User: The target is the excisionase from transposon Tn916, from Negativicutes.

Target sequence: MKEQSQKLPLNQRFTLTLKEASQYFHIGEKKLRKMAAEDPGAGFLIHNGRKVLIIREEFEQFLRQTSCI

Starting nanobody, numbered sequentially: ELQLVESGGGLVQAGGSLTVSCAASGRTISDYNMGWSRQAPGKERELVAGYSRRRLTYYADSVKGRFTISRDNAKNTLYLQMNSLKPEDTAMYYCAAYKARSGKFYTGTGQGYWGQGTQVTVSG

This is the structural model for those sequences.
Amino acid sequence: MKEQSQKLPLNQRFTLTLKEASQYFHIGEKKLRKMAAEDPGAGFLIHNGRKVLIIREEFEQFLRQTSCI
Amino acid sequence: ELQLVESGGGLVQAGGSLTVSCAASGRTISDYNMGWSRQAPGKERELVAGYSRRRLTYYADSVKGRFTISRDNAKNTLYLQMNSLKPEDTAMYYCAAYKARSGKFYTGTGQGYWGQGTQVTVSG
Repeated sequence: MKEQSQKLPLNQRFTLTLKEASQYFHIGEKKLRKMAAEDPGAGFLIHNGRKVLIIREEFEQFLRQTSCI
Repeated sequence: ELQLVESGGGLVQAGGSLTVSCAASGRTISDYNMGWSRQAPGKERELVAGYSRRRLTYYADSVKGRFTISRDNAKNTLYLQMNSLKPEDTAMYYCAAYKARSGKFYTGTGQGYWGQGTQVTVSG
């Protein structure tokens, strides 16, 4: 039974919260938060107040191109 | 270099509608993930709508169903149609570009490209 959710599946979203990105990419929230803190200007980040959002497609590309994090 | 200029802001009565525009020059905006953010006095900047390079959209819960983001590639312009406006929507609205189409590596080196903003004031 489909809930009356207005949220898209994670693989169809433009942005993900750190929790959602942790679920989708299978990377710990603490590690994602550390990555965001170490490079706040990274092109896969959007700052939404004090919180950050991950641009899903850009982070996918970043992970494919990065051999050492 | 990508330059963004917002326009279309103004004073509008509660319940009214307004469209703000973001004209871009220097680069083709279809290469970027785009968004509209707003900042009211004393508040942090909030992403209200986004438009990905692949035409996926995002809306903050506070504006979902009332705001519509769109992109006109021929005019190199991003739009935000705002309906059913509330006093709480009063803010400076900023257009932003977050990601350029990249080569072999993407290593974010900046905080994106931002316009100077356009003021939207909702009275009533």

Structures and binding effects alike are computed by a model, not measured. What does K99G do in the first round?

Expert: It gives a better predicted binder and becomes the baseline. In CDR3, K99 only grazes target G43 and E58, whereas G99 forms a backbone-to-backbone hydrogen bond with G43. The pose shifts, bringing binder F105 against G43 too. Losing the side chain probably lets the backbones approach.

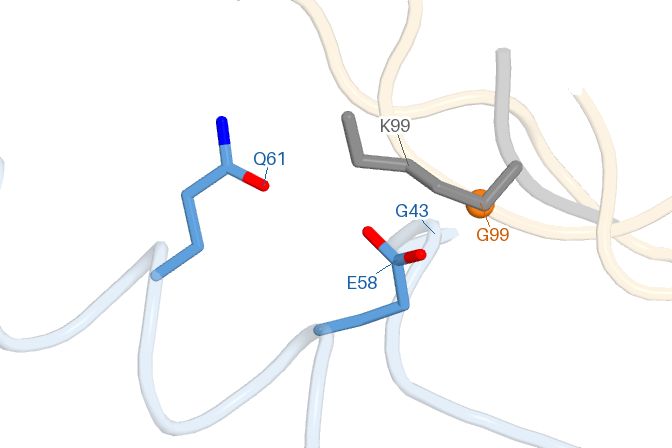
K99G is shown with the old side chain in gray, the new residue in orange and target G43, E58 and Q61 in blue. These views use one predicted model apiece and draw its polar contacts as dashes; only those that persist from model to model count as bonds in the text.

User: What about L56W in CDR2?

Expert: The variant is a far poorer predicted binder, so L56 stays. Leucine rests against target F14, while tryptophan leaves no reliable pose. Its large ring may not fit there.

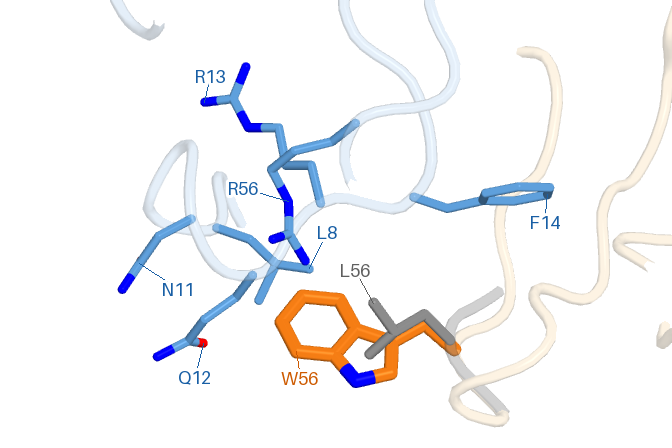
L56W is overlaid on the earlier pose near target Q12, R13 and F14.

User: How does G99Q fare?

Expert: It makes a much poorer predicted binder and is dropped. Glycine's backbone bonds to target G43, but with glutamine the complex cannot be placed confidently. That fits the idea that a side chain obstructs this approach.

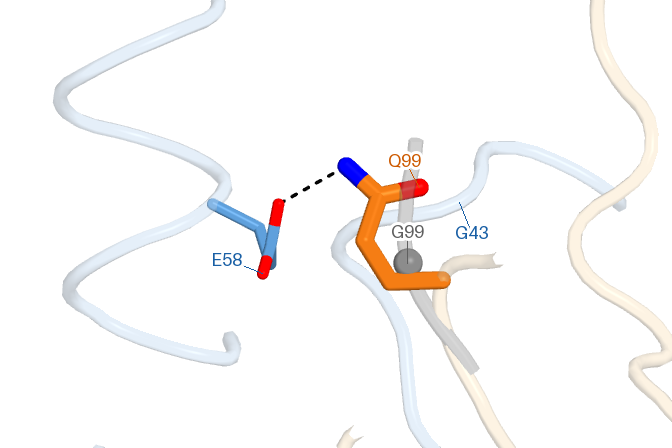
G99Q appears beside target G43 and E58.

User: And R53A in CDR2?

Expert: This is a poorer predicted binder, and the baseline stands. R53 forms a salt bridge with target E58, while alanine makes no lasting contact. As the pose shifts, binder Y106 meets E58 and binder F105 leaves target G43. The lost charge pair is the likely cost.

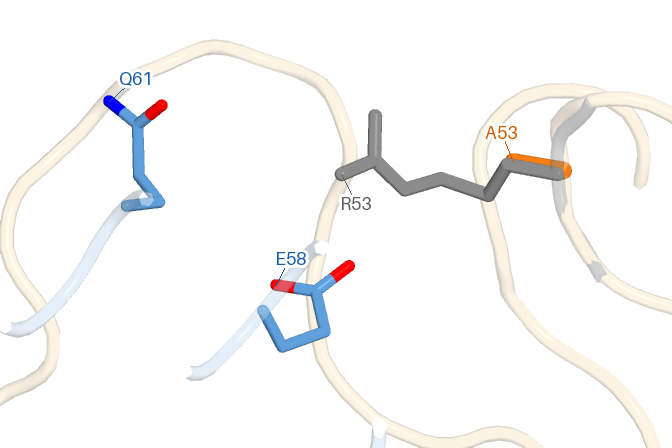
R53A is drawn with target E58 and Q61.

User: What happens with L56R?

Expert: A poorer predicted binder results, so leucine remains. Arginine trades packing on target F14 for a salt bridge with target E57, but sits near the target's own positive R56. The binder moves, gaining hydrogen bonds to target E57 and Q61 while losing framework contacts with target I46 and G49. The gains apparently do not cover the losses.

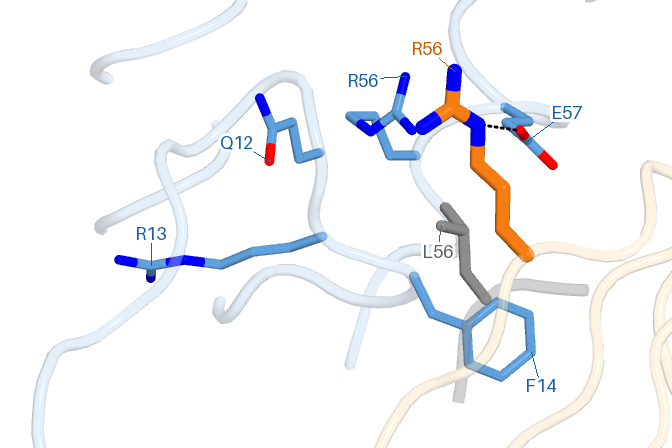
L56R is shown among target F14, R56 and E57.

User: What does G103T do in CDR3?

Expert: It yields a poorer predicted binder and is not kept. Glycine only brushes target Q65, and threonine only brushes Q61 and Q65, which explains little. The effect may be indirect, since the pose shifts and binder F105 comes off target G43.

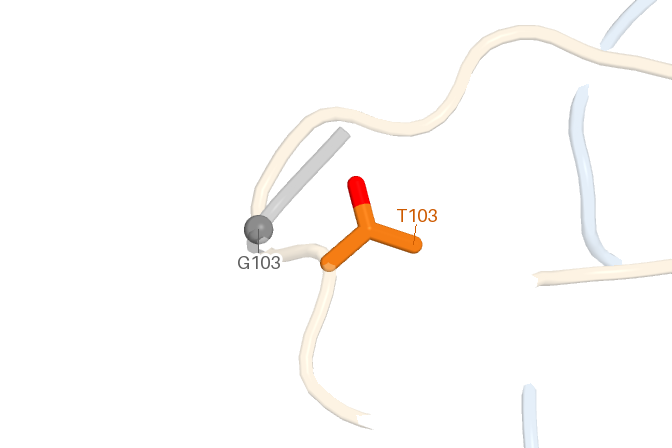
G103T is shown with no target residue close enough to draw.

User: How about M34F, S52G and G99S together?

Expert: They make a far poorer predicted binder, and none is retained. In the baseline, M34 in CDR1 skims target F14, S52 in CDR2 packs against it, and G99 bonds to target G43. The variant has no dependable pose, and the blame cannot be assigned to one mutation.

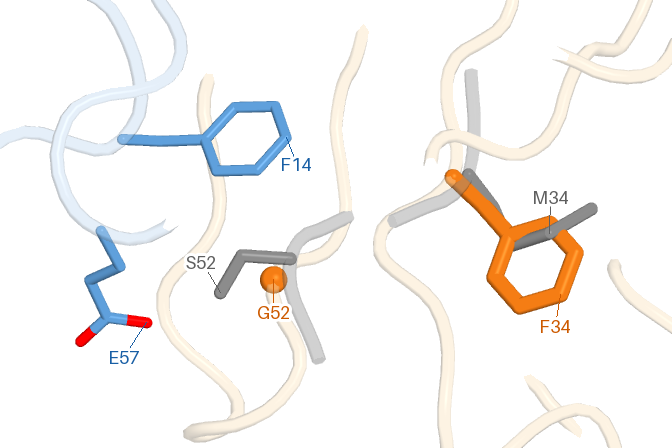
S52G and M34F appear with target F14 and E57.

User: And R54N, Y98V and G103R?

Expert: This is also a much poorer predicted binder, leaving the baseline unchanged. Beforehand, R54 forms a salt bridge with target E57, Y98 lies against target I46 and I55, and G103 hardly reaches target Q65. Afterward the placement is uncertain. Losing a charge pair or aromatic bulk could matter, but the effects are not separated.

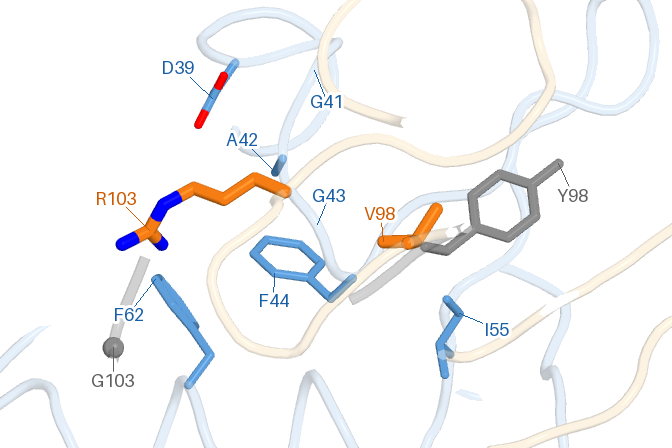
Y98V and G103R are overlaid on the earlier pose near target G43, I55 and F62.

User: What comes of F105Y, Y106R and T107G in CDR3?

Expert: The trio is a better predicted binder and becomes the baseline. F105 packs against target G43 and F62, whereas Y105 reaches target M35, D39, A42, F44 and F62. Y106 grazes target G41 and G43, while R106 has no consistent contact. T107 rests on G41, while G107 just skims G43. Tyrosine's ring and hydroxyl may suit this partly polar patch, though no mutation earns the credit alone.

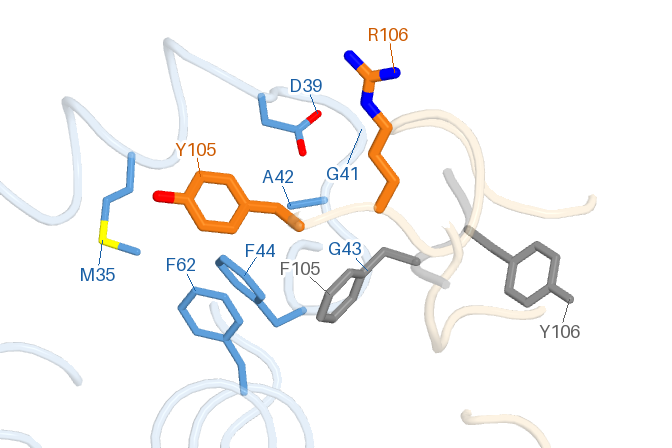
F105Y and Y106R are shown near target M35, D39, F44 and F62, with the old binder overlaid on the new pose.

User: What does Y98M do?

Expert: It produces a far poorer predicted binder, so Y98 stays. Tyrosine covers target I46 and I55, and methionine gives no trustworthy pose. A flexible chain may be unable to replace a flat ring on these hydrophobic residues.

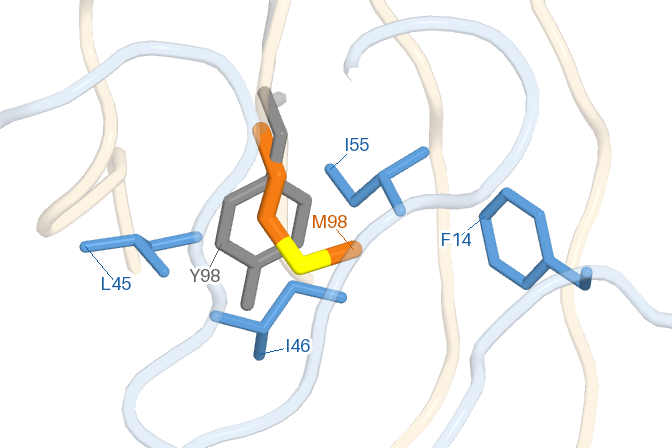
Y98M is drawn with target F14, L45, I46 and I55.

User: How does S52N compare?

Expert: It is a much poorer predicted binder and is set aside. Serine sits against target F14, while asparagine leaves the placement unresolved. Space there is probably tight.

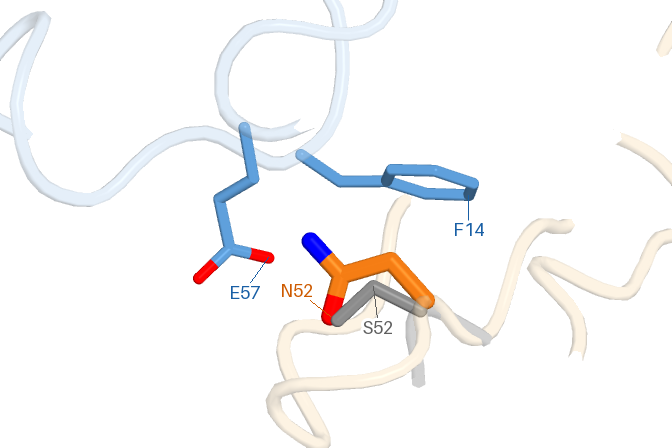
S52N is overlaid on the earlier pose beside target F14 and E57.

User: And N33T in CDR1?

Expert: This one is a better predicted binder and is carried forward. N33 packs against target F14 and I55 and hydrogen-bonds to target E58. Threonine keeps F14 and that bond, and packs against E58 instead of I55. In the shifted pose, binder S52 gains a hydrogen bond to target E57, binder R54 loses its salt bridge to E57, and binder E44 loses its bond to the backbone of target R50. The compact, branched side chain may fit more snugly.

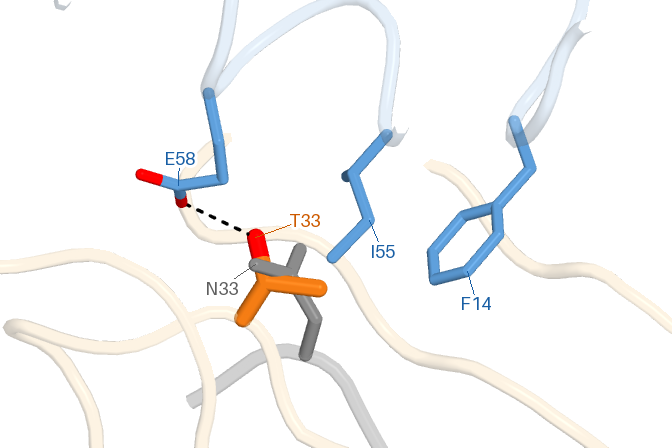
N33T appears among target F14, I55 and E58.

User: What about S52R?

Expert: The result is a far poorer predicted binder, so serine remains. S52 touches target F14 and now bonds to target E57. Arginine could in principle pair with E57, yet no reliable pose emerges, again suggesting limited room.

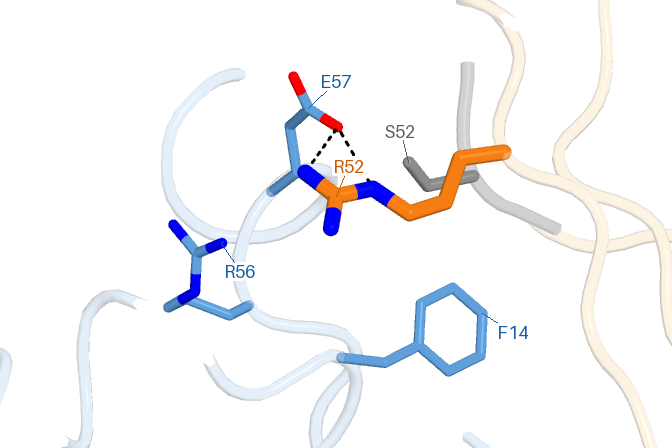
S52R is shown with target F14, R56 and E57.

User: How does R53W turn out?

Expert: It makes a much poorer predicted binder and is discarded. The salt bridge to target E58 becomes a hydrogen bond, and binder E44 and L47 lose their packing on target R50 and N48, respectively. Taken with R53A, this suggests that the positive charge matters.

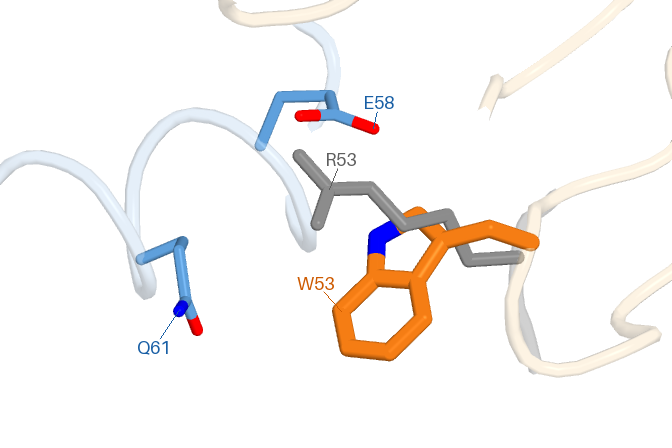
R53W is drawn beside target E58 and Q61.

User: What does T109K do in CDR3?

Expert: It is a comparable predicted binder, and the baseline keeps T109. Threonine leans on target H47 and lysine on target P40, so one contact may simply offset the other.

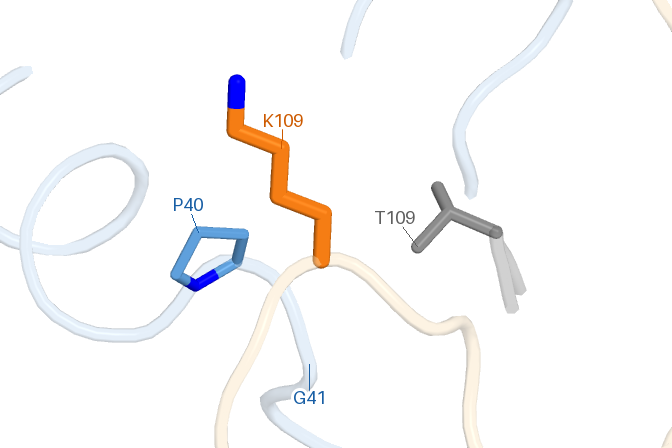
T109K is shown near target P40 and G41, with the old binder overlaid on the new pose.

User: And G103A?

Expert: As a predicted binder it is about equal, so G103 stays. Glycine now lightly brushes target D39, G41, A42 and G43, and alanine settles against G41. A methyl group seems tolerated, unlike the larger threonine on an earlier baseline.

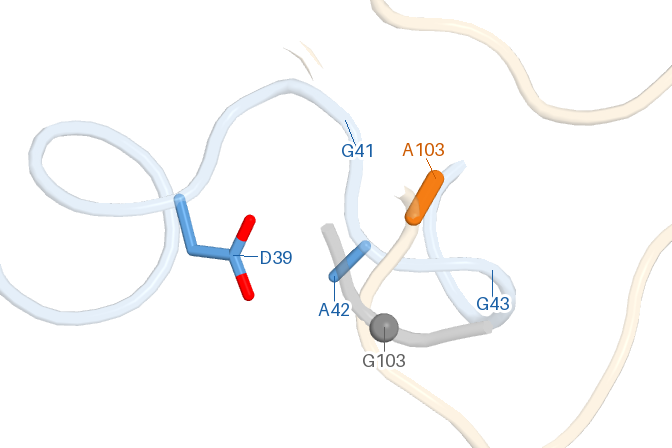
G103A appears with target D39, G41, A42 and G43.

User: What happens with T33K, Y98N and G99K?

Expert: Together they give a far poorer predicted binder and are dropped. The baseline residues engage target F14 and E58, I46 and I55, and G43, respectively, and the variant has no convincing pose. Earlier rounds make positions 98 and 99 plausible culprits, but this one isolates neither.

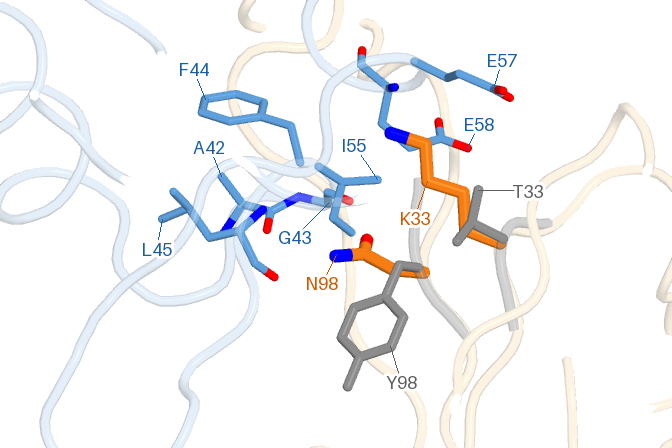
T33K and Y98N are overlaid on the earlier pose near target G43, I55 and E58.

User: How about G50P, S52V and K104V?

Expert: That combination is a much poorer predicted binder, and the baseline holds. G50 grazes target F14, S52 contacts F14 and target E57, and K104 skims target D39. The variant cannot be placed with confidence. Proline may distort the backbone and valine lacks serine's hydroxyl, but either explanation is inference.

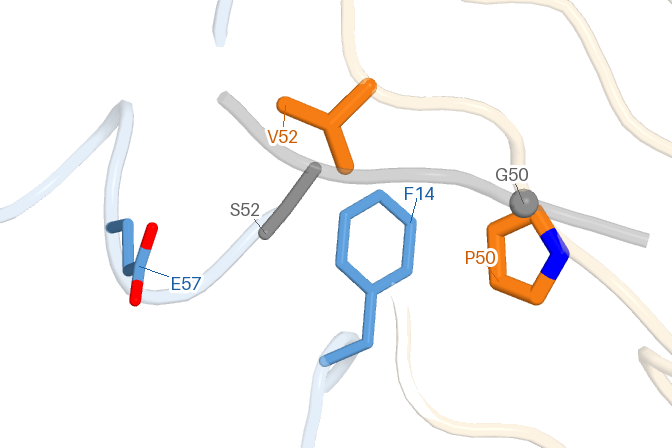
S52V and G50P are drawn with target F14 and E57.

User: Which design ranks highest overall?

Expert: The one carrying N33T, K99G, F105Y, Y106R and T107G. It is a far better predicted binder than the start, with a confidently modelled interface.

Its sequence is: ELQLVESGGGLVQAGGSLTVSCAASGRTISDYTMGWSRQAPGKERELVAGYSRRRLTYYADSVKGRFTISRDNAKNTLYLQMNSLKPEDTAMYYCAAYGARSGKYRGGTGQGYWGQGTQVTVSG

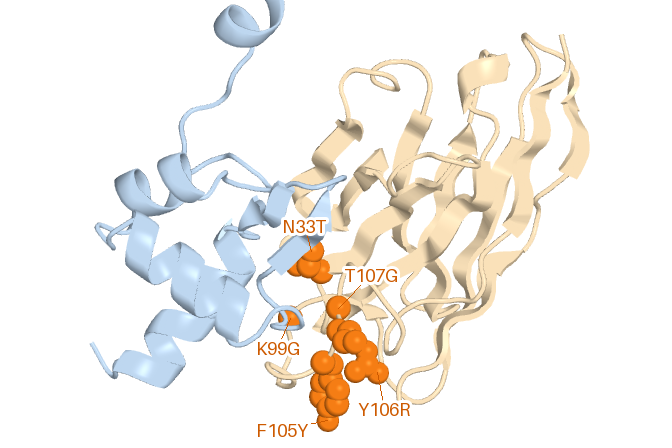
The whole complex shows the target in pale blue, the binder in pale orange and side chains that differ from the start as orange spheres.

User: What does this target want from a binder?

Expert: The predictions favor a close fit around target F14, from small hydroxyl-bearing residues at binder positions 33 and 52 alongside L56 and Y58. T33 and S52 also hydrogen-bond to target E58 and E57, respectively, and a positive R53 pairs with E58. Target I46 and I55 suit an aromatic Y98, and glycine at 99 allows a backbone bond to target G43. Framework E44, R45 and L47 meet target I46 and N48 to R50, though no round varies them.

Binder Y105, R106 and G107 are favored only as a group, and none is a steady contact in the final model. Positions 103 and 109 tolerate alanine and lysine, respectively. The predictions argue against enlarging 52 or 56, adding a side chain at 99, or removing the charge at 53 or the ring at 98.